Side-chain swaps in a nanobody against ribosome modulation factor

The target is ribosome modulation factor from Cupriavidus.

Target sequence: MMALADKTPWDPSPQHVARIRSKMPAPQACPYCDSPVRIVNNSEIYGASYGEWPWSYACTHCDAYVGMHPFTATPLGTLANKALRSARNKAKAPFDLLWKPSTKKRSAVYQALAAHLAVDIELCNFGLFDEATCDKAWRWALEQAATPESAYDRGSAAARHGIPISDCPFQNPELTSAWRKGWRALPLWSPDIPD

Starting nanobody and first template, numbered sequentially rather than by an antibody scheme: QVQLQESGGGLVQAGGSLRLSCAASGTISSFLSMGWYRQAPGKERELVAGIQRDGSTNYADSVKSRFTISRDNAKNTVYLQMNSLKPEDTAVYYCAATEQTIGLKRYWGQGTQVTVSS

Predicted starting complex, target first:
């Protein structure tokens, strides 16, 4: 029996493969430029190797890449360029706060997001989302955690950072109203805002 | 539901030129990439040229400097200008597009024959 330390993407752990619910095929070509895709150690991407399973699928031509499920060659999602990786990370951050550290809550939170996006639970995977779907997930996650008070505070912070009132992330009328009220509450004079 | 229609293929003598066109029924700004592939009889389909949403291009080594991919977003059309054609370029040429929504989706045209005579 081989130890997990001896596993590679070319000799993956069958047990880890079997646990993957939404298995995706190994990418053959980059979705952006159709160039070949290679398996690389993530040191080629980050300058140093990181994590227990430092393997990625990377485009041989552009900046698109994606990691793998640990001890498998199963991709975590589609190859993503910098913009899409940023969008996925942005959306996932508030989403993870809805369930972490409780793994028991995780399934219910994913089911609620899938219902909101009107997608099958098997497709409710940030690694499959495009930028528009990431934006929808991001807004949804913010609404799940928000109160009128926290929406007000977020609106005030948005005004301080120059975010337009039209960029309110909420659709819920009470939260939108609170956010806009906070956004508009900045005084005409403030130490943080020039005359 | 996206349809891709190639045109511009035909017979040409070695050293000649052809321009292939690929008209899309959908908005091409929604695609991550569009590109041209070719398949000669008994051979695997191979990438010839690709163009990304941001306009970045890539080419197979065998066609570099001779072929140019371009697009016209207003016409929803991608072009392949093929110069200095060789008998080895004889193939069916396919247009392809890649879309990302939730997951990836790949669209193919029906193909257009290019024949380069010696």
């Amino acid at each position: 029996m081989m130890a997990l330390a001896d596993k590679t993407p070319w000799d993956p752990s069958p047990q880890h493969v079997a646990r993957i619910r939404s298995k995706m095929p190994a990418p053959q070509a980059c979705p952006y430029c159709d160039s070949p895709v290679r398996i690389v150690n993530n040191s080629e991407i980050y300058g140093a190797s990181y994590g227990e399973w430092p393997w990625s699928y990377a485009c041989t031509h552009c900046d698109a890449y994606v990691g793998m499920h640990p001890f498998t060659a199963t991709p975590l999602g589609t190859l993503a360029n910098k913009a899409l990786r940023s969008a996925r990370n942005k959306a996932k951050a508030p989403f993870d706060l809805l369930w972490k550290p409780s793994t028991k809550k995780r399934s219910a939170v994913y089911q609620a997001l899938a219902a909101h996006l009107a997608v099958d639970i098997e497709l409710c995977n940030f690694g499959l989302f495009d930028e528009a779907t990431c934006d929808k997930a991001w807004r949804w996650a913010l609404e799940q955690a928000a109160t009128p008070e926290s929406a007000y505070d977020r609106g005030s912070a948005a005004a301080r950072h120059g975010i337009p009132i039209s960029d309110c992330p909420f659709q819920n009328p009470e939260l939108t109203s609170a956010w806009r009220k906070g956004w508009r509450a900045l005084p005409l004079w403030s130490p943080d805002i020039p005359d | 539901q996206v349809q891709l229609q190639e045109s511009g293929g035909g017979l040409v003598q070695a050293g000649g030129s052809l321009r292939l066109s690929c008209a899309a029924s959908g908005t091409i700004s929604s695609f991550l990439s569009m590109g041209w592939y070719r398949q000669a009889p008994g051979k695997e389909r191979e990438l010839v040229a690709g163009i990304q949403r941001d306009g970045s291009t890539n080419y197979a080594d065998s066609v570099k400097s001779r072929f140019t991919i371009s697009r016209d977003n207003a016409k929803n059309t991608v072009y392949l200008q093929m110069n200095s054609l060789k008998p080895e370029d004889t193939a069916v040429y396919y247009c392809a597009a890649t879309e990302q929504t939730i997951g990836l989706k790949r669209y193919w045209g029906q193909g257009t024959q290019v024949t380069v005579s010696s």

Nothing here is measured in a lab: every structure and every outcome is a computed prediction.

1. Problem: The binder's Leu32, in CDR1, rests on target Pro31 and Tyr32, while its Ser56, in CDR2, has no steady partner. Its Ile102, in CDR3, sits against target Val119, Leu123, Phe129 and Thr133. Does predicted binding survive L32I, S56R and I102Y intact? Solution: No, it is predicted to weaken, and the template stays. The variant has no reliable pose, and the old contacts do not explain the loss or single out one swap.

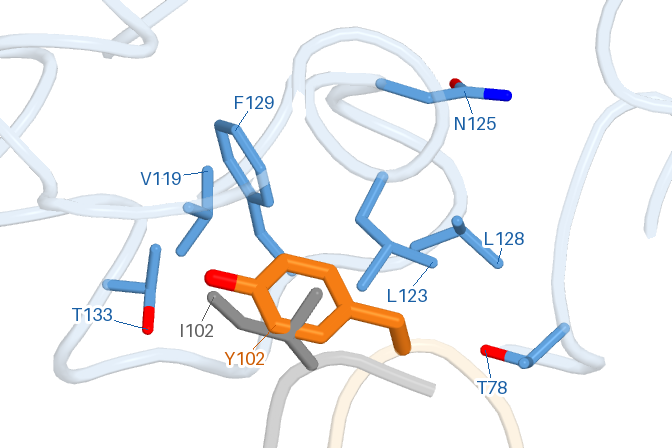
I102Y laid onto the template's pose, with the old side chain gray, the new one orange, and target residues including Val119, Leu123 and Phe129 blue. Each close-up shows one of several predicted models, with close polar atoms joined by dashes; the text goes by what most predictions agree on, which may be fewer bonds.

2. Problem: This variant carries L32I, T101I and L104I. Binder Leu32 touches target Pro31 and Tyr32. In CDR3, Thr101 shares a backbone hydrogen bond with target Asp130, and Leu104 lies against target Pro31 and Thr78. Is the variant expected to bind better or worse than the template? Solution: Better; predicted binding improves, and this becomes the template. All three new residues keep the old contacts. Elsewhere, binder Ile102 gains target Leu128, and binder Gln52 loses target Cys33. Isoleucine is nonpolar and branches near the backbone, so it may steady the loops or fit more snugly, but the swaps share the credit.

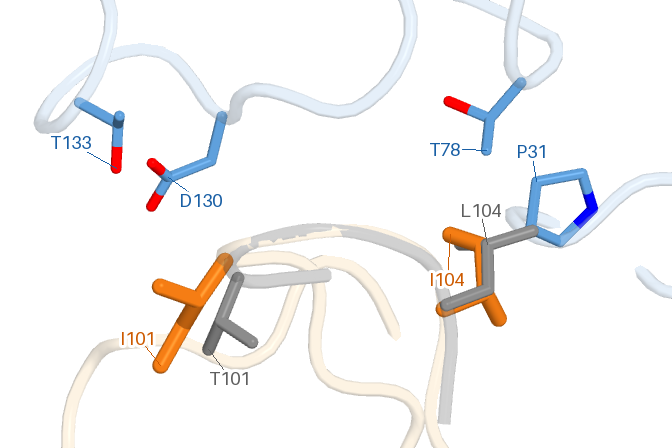
T101I and L104I with target Pro31, Thr78, Asp130 and Thr133.

3. Problem: Binder Arg53, in CDR2, only grazes target Glu131, and binder Ile101 bonds backbone to backbone with target Asp130. Do R53K and I101V leave predicted binding intact? Solution: No, they impair it in the model, and neither is kept. No dependable pose emerges. Both swaps preserve chemical character while shortening the side chain, so reach may matter, though these contacts offer little explanation.

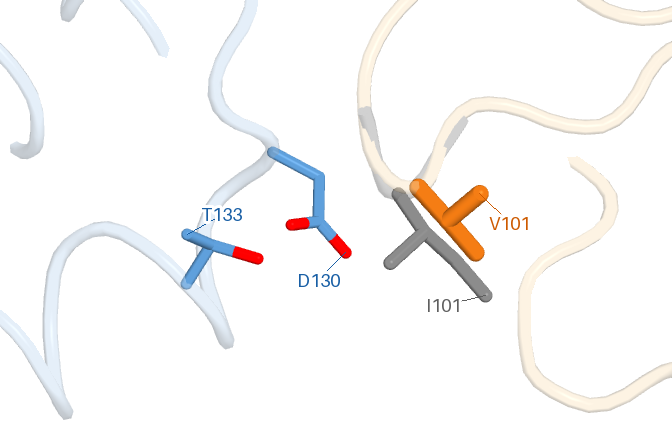
I101V beside target Asp130 and Thr133.

4. Problem: Binder Thr98, in CDR3, leans on target Pro31. Does predicted binding rise after T98G? Solution: No, it is predicted to fall sharply, so the template keeps Thr98. The variant cannot be placed with confidence. Glycine removes the side chain that meets the proline ring and also frees the backbone, and either effect could unsettle CDR3.

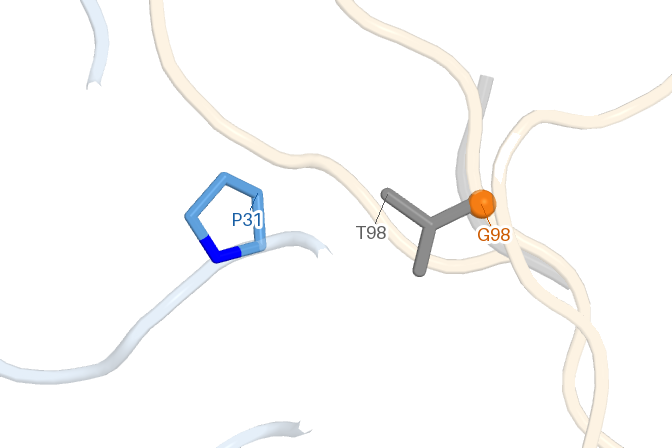
T98G laid onto the template's pose beside target Pro31.

5. Problem: Binder Ser33, in CDR1, hydrogen-bonds to the backbone of target Pro31 and touches target Tyr32. Does modelled binding survive S33G intact? Solution: No, it weakens greatly in the prediction, and Ser33 stays. The new pose is uncertain. Glycine has no hydroxyl to offer the target backbone, so the likely cost is a small polar anchor, perhaps along with some loop rigidity.

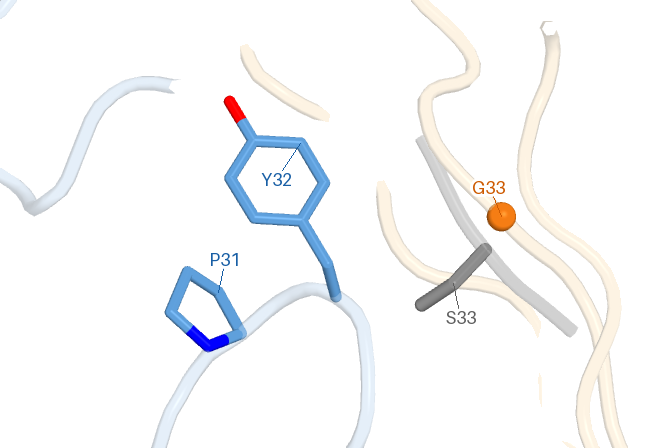
S33G next to target Pro31 and Tyr32.

6. Problem: Binder Ile32 contacts target Pro31 and Tyr32, and binder Ile101 makes the backbone bond to target Asp130. Suppose you are deciding whether to order the variant with I32L and I101L: should you expect better or worse binding? Solution: Much worse; predicted binding drops steeply, and the template is unchanged. There is no trustworthy pose to inspect. Leucine differs from isoleucine only in where it branches, which suggests that shape matters at one or both positions.

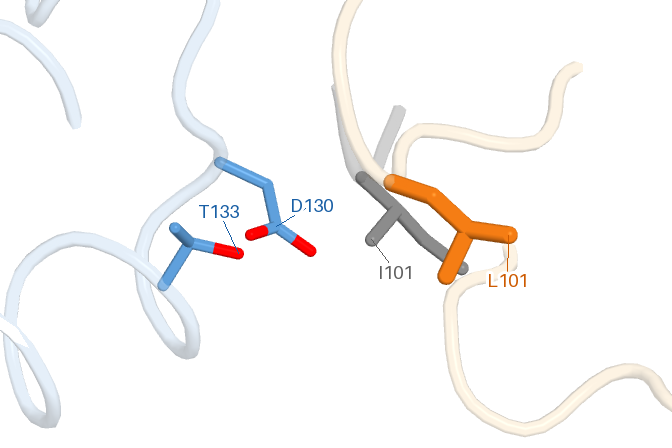
I101L near target Asp130 and Thr133.

7. Problem: In the binder's CDR3, Gly103 shares a backbone hydrogen bond with target Leu128, and Arg106 forms a salt bridge with target Asp34. Do G103D and R106N leave predicted binding intact? Solution: No, the computed binding is badly impaired, and both swaps are dropped. The model settles on no clear pose. Neutral asparagine cannot replace the salt bridge, and aspartate may crowd a spot suited to glycine, but the two effects cannot be separated.

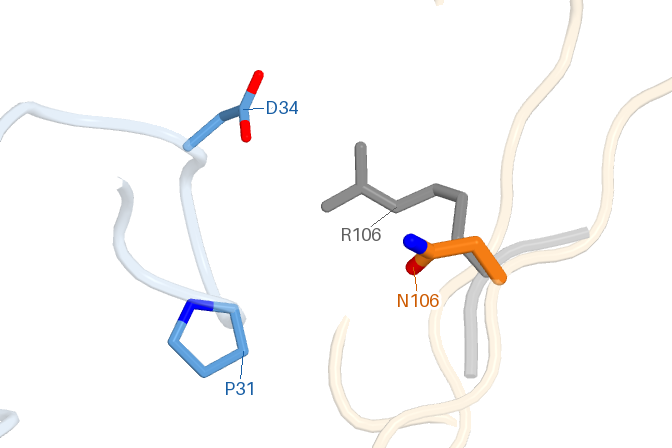
R106N overlaid on the template's pose with target Pro31 and Asp34.

8. Problem: Binder Gln100, in CDR3, hydrogen-bonds to target Thr78, and binder Ile102 nestles among target Val119, Leu123, Leu128, Phe129 and Thr133. Does predicted binding rise after Q100R and I102N? Solution: No, it falls a long way in the model, so the template stands. The new contacts are unresolved. Polar asparagine seems a poor match for a mostly oily patch, and arginine may be too long to reproduce the glutamine's bond. Either could be responsible.

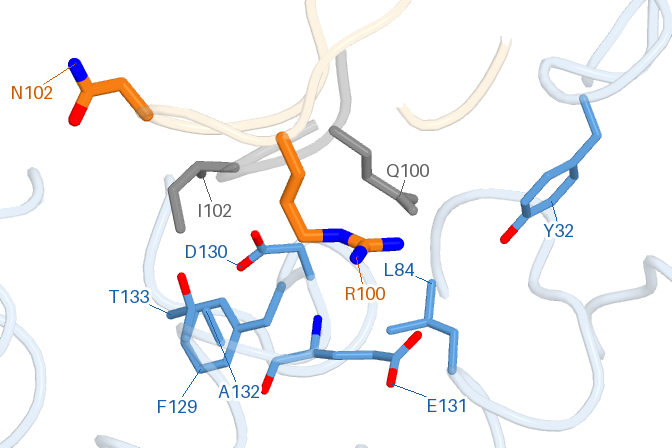
Q100R and I102N laid onto the template's pose, with target residues including Tyr32, Phe129 and Thr133.

9. Problem: Binder Ile32 and Ser33 both engage target Pro31 and Tyr32, the serine with a hydrogen bond to the proline's backbone. Binder Gly103 bonds to the backbone of target Leu128. Does predicted binding survive I32L, S33M and G103A intact? Solution: No, it is expected to weaken severely, and none is carried forward. No firm pose results. Methionine, like glycine in variant 5, removes the serine hydroxyl, which is a plausible cause, although the other swaps may contribute.

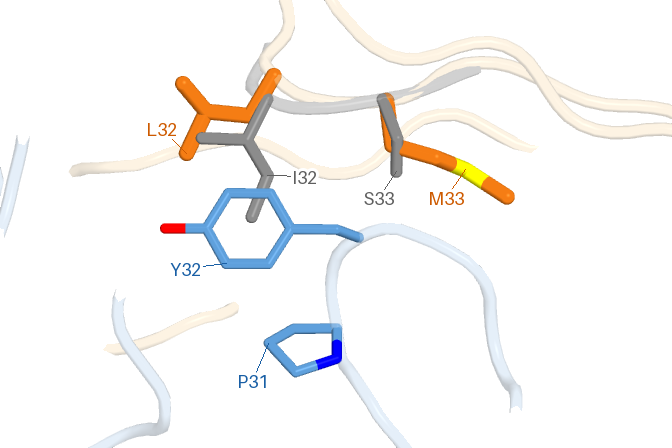
I32L and S33M overlaid on the template's pose at target Pro31 and Tyr32.

10. Problem: Binder Gly103 pairs its backbone with that of target Leu128, and binder Ile104 rests against target Pro31 and Thr78. Is the variant with G103N and I104S predicted to bind better or worse? Solution: Far worse; modelled binding drops, and the template remains. Its placement is unreliable. Serine probably gives up the nonpolar contact with the proline, while asparagine adds bulk next door, but neither is tested alone.

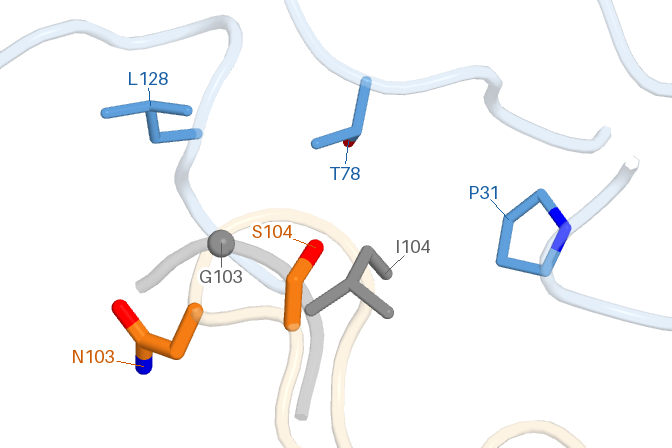
G103N and I104S laid onto the template's pose with target Pro31, Thr78 and Leu128.

11. Problem: Binder Ile102 touches target Val119, Leu123, Leu128, Phe129 and Thr133. Does I102Y on its own leave predicted binding intact? Solution: Yes, and it improves it in the model, making this the template. Tyr102 lies against target Val119, Leu123, Phe129 and Thr133 and forms a backbone bond with target Leu128. Binder Ile101 and Gly103 lose their backbone bonds to the target. Meanwhile, binder Arg53 gains a salt bridge with target Glu131, and binder Gln100 gains hydrogen bonds to target Tyr32 and the backbone of target Leu79. The larger ring appears to suit the oily patch and reseat the loop. The same swap is part of the weaker variant 1, so its surroundings seem to matter.

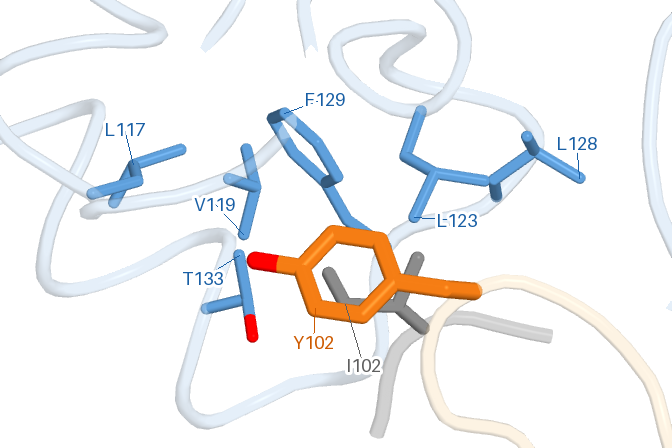
I102Y among target Leu117, Val119, Leu123, Leu128, Phe129 and Thr133.

12. Problem: Binder Gln52, in CDR2, lies against target Tyr32, and binder Thr98 now just brushes target Pro31. Does predicted binding rise after Q52E and T98I? Solution: No, it is computed to fall heavily, and both are discarded. The pose is in doubt. A new negative charge at 52 or extra bulk at 98 could be the cause, and this variant cannot tell them apart.

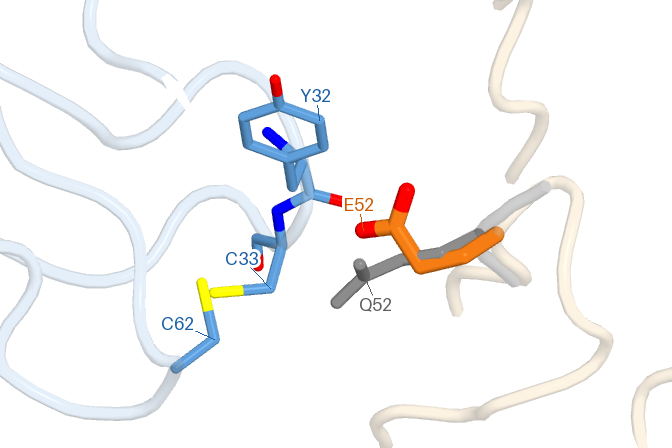
Q52E laid onto the template's pose near target Tyr32, Cys33 and Cys62.

13. Problem: Binder Arg53 pairs with target Glu131, binder Thr98 lightly meets target Pro31, and binder Ile101 rests on target Asp130. Does predicted binding survive R53Y, T98P and I101V intact? Solution: No, modelled binding becomes much weaker, so the template holds. No convincing pose is found. Tyrosine cannot supply the salt bridge's positive charge, and proline may distort CDR3. I101V has now appeared in two losing variants, but never by itself.

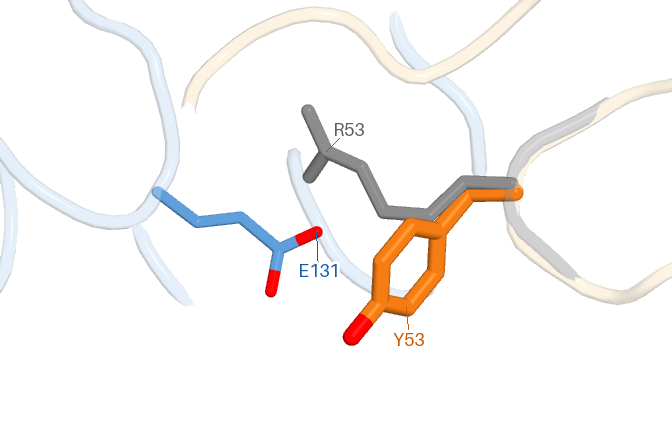
R53Y overlaid on the template's pose beside target Glu131.

14. Problem: Binder Gln52 touches the ring-bearing target residue Tyr32. Would you expect the Q52F variant to bind better or worse than the template? Solution: Much worse; predicted binding drops sharply, and Gln52 stays. The variant has no dependable pose. An aromatic neighbour does not guarantee useful stacking: the rigid phenyl ring may not fit here, or the glutamine's polar amide may be needed.

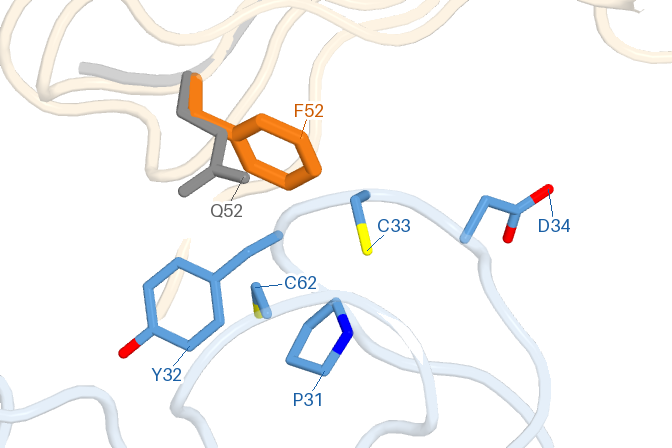
Q52F laid onto the template's pose with target Pro31, Tyr32, Cys33, Asp34 and Cys62.

15. Problem: Binder Gln52 still sits against target Tyr32. Does Q52E alone leave predicted binding intact? Solution: No, it is predicted to impair binding severely, and the template is kept. Again the pose is unresolved. Glutamate is nearly the same size as glutamine, which points to its charge or the lost hydrogen-bond donor, perhaps because this target loop also carries the acidic Asp34. This swap could suffice to explain variant 12, leaving the effect of T98I unknown.

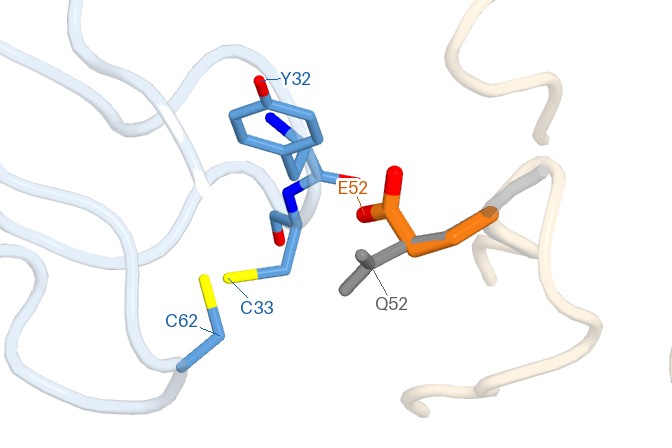
Q52E overlaid on the template's pose with target Tyr32, Cys33 and Cys62.

16. Problem: Binder Ile32 contacts target Pro31 and Tyr32, and binder Gln100 hydrogen-bonds to target Tyr32, Thr78 and Leu79. Binder Tyr102 covers the patch around target Phe129 and bonds to target Leu128. Does predicted binding rise after I32F, Q100H and Y102I? Solution: No, it falls steeply in the model, and none is retained. The new contacts cannot be trusted. Y102I undoes an earlier gain, histidine may miss the glutamine's partners, and phenylalanine may crowd CDR1, but their shares are unknown.

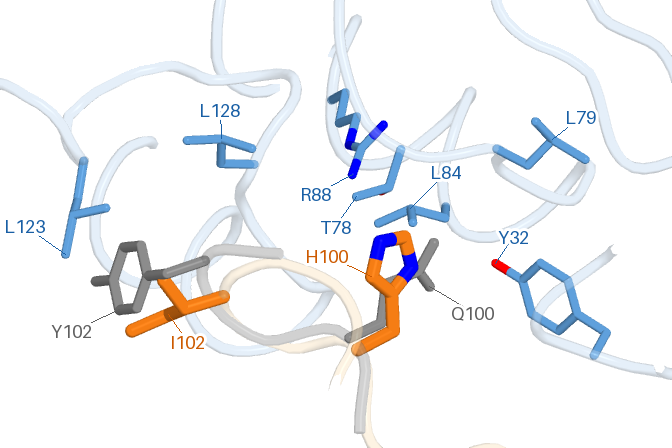
Q100H and Y102I laid onto the template's pose, with target residues including Tyr32, Thr78, Leu79 and Leu123.

17. Problem: Binder Ile32 rests on target Pro31 and Tyr32, and binder Arg53 bridges to target Glu131. Does predicted binding survive I32Y and R53Q intact? Solution: No, computed binding weakens greatly, and the template stays. No secure pose emerges. A ring may be too large at binder position 32, and glutamine gives up the charge pairing, though neither explanation is tested separately.

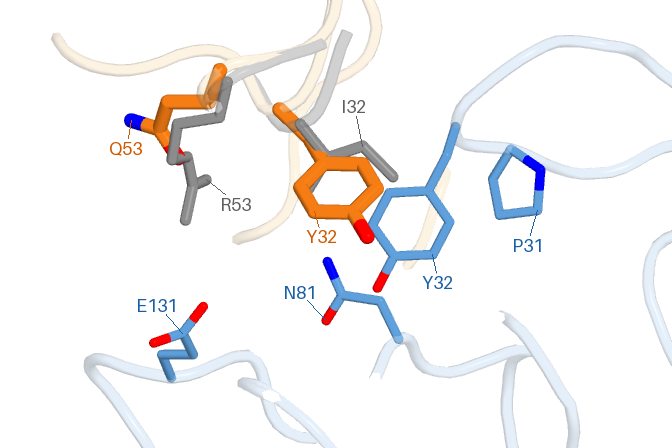
I32Y and R53Q overlaid on the template's pose with target Pro31, Tyr32, Asn81 and Glu131.

18. Problem: Neither Ser56 in the binder's CDR2 nor Glu99 in its CDR3 has a steady contact with the target. Is the variant with S56R and E99Q expected to bind better or worse? Solution: Better; predicted binding improves, and both swaps join the template. Arg56 forms a salt bridge with target Asp63, while Gln99 still has no steady partner. The new bridge is a plausible reason, but removing a negative charge may also help against this acidic site. Neither swap is isolated, and S56R also appears in the weaker variant 1.

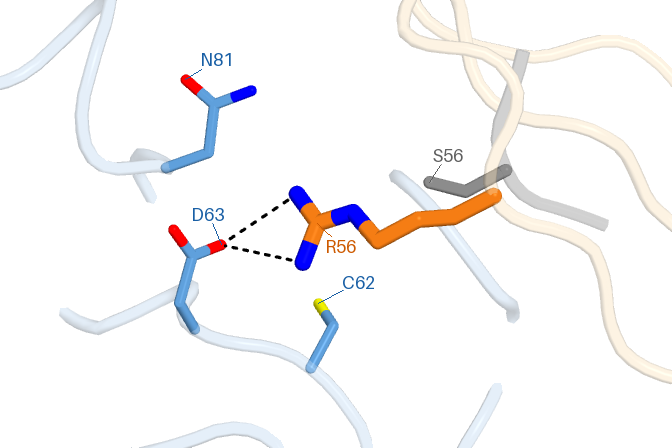
S56R with target Cys62, Asp63 and Asn81.

Variant 18 is the best design overall. It carries L32I, S56R, E99Q, T101I, I102Y and L104I, has a confidently modelled interface, and is predicted to bind far better than the starting nanobody.

Final sequence: QVQLQESGGGLVQAGGSLRLSCAASGTISSFISMGWYRQAPGKERELVAGIQRDGRTNYADSVKSRFTISRDNAKNTVYLQMNSLKPEDTAVYYCAATQQIYGIKRYWGQGTQVTVSS

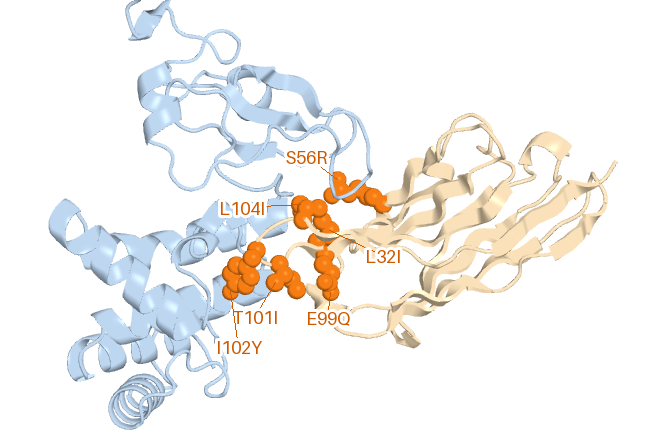
The whole final complex, with the target pale blue, the binder pale orange, and side chains that differ from the start as orange spheres.

So what does this target want from a binder? Around target Pro31 and Tyr32, the predictions favor a close fit from binder Ile32, Ile104, the small hydroxyl-bearing Ser33 and Thr98, and the neutral amide Gln52. On the nonpolar patch of target Val119, Leu123 and Phe129, they prefer tyrosine to isoleucine at binder position 102, at least with the isoleucines of variant 2 in place.

The favored design also answers the target's acids with arginines: binder Arg53, Arg56 and Arg106 meet target Glu131, Asp63 and Asp34, respectively. Hydrogen bonds complete the interface, from binder Gln100 to target Tyr32, Thr78 and Leu79, from the binder's framework Tyr37 to target Asp34, and from binder Asn58 to the backbone of target Cys33.

The clearest things to avoid in the binder, each predicted from a single swap, are glycine at 33 or 98 and glutamate or phenylalanine at 52. Rings at 32, small polar residues at 102 or 104, and replacements for Arg53, Gln100, Ile101, Gly103 or Arg106 also look unfavorable, but that evidence comes only from combined swaps.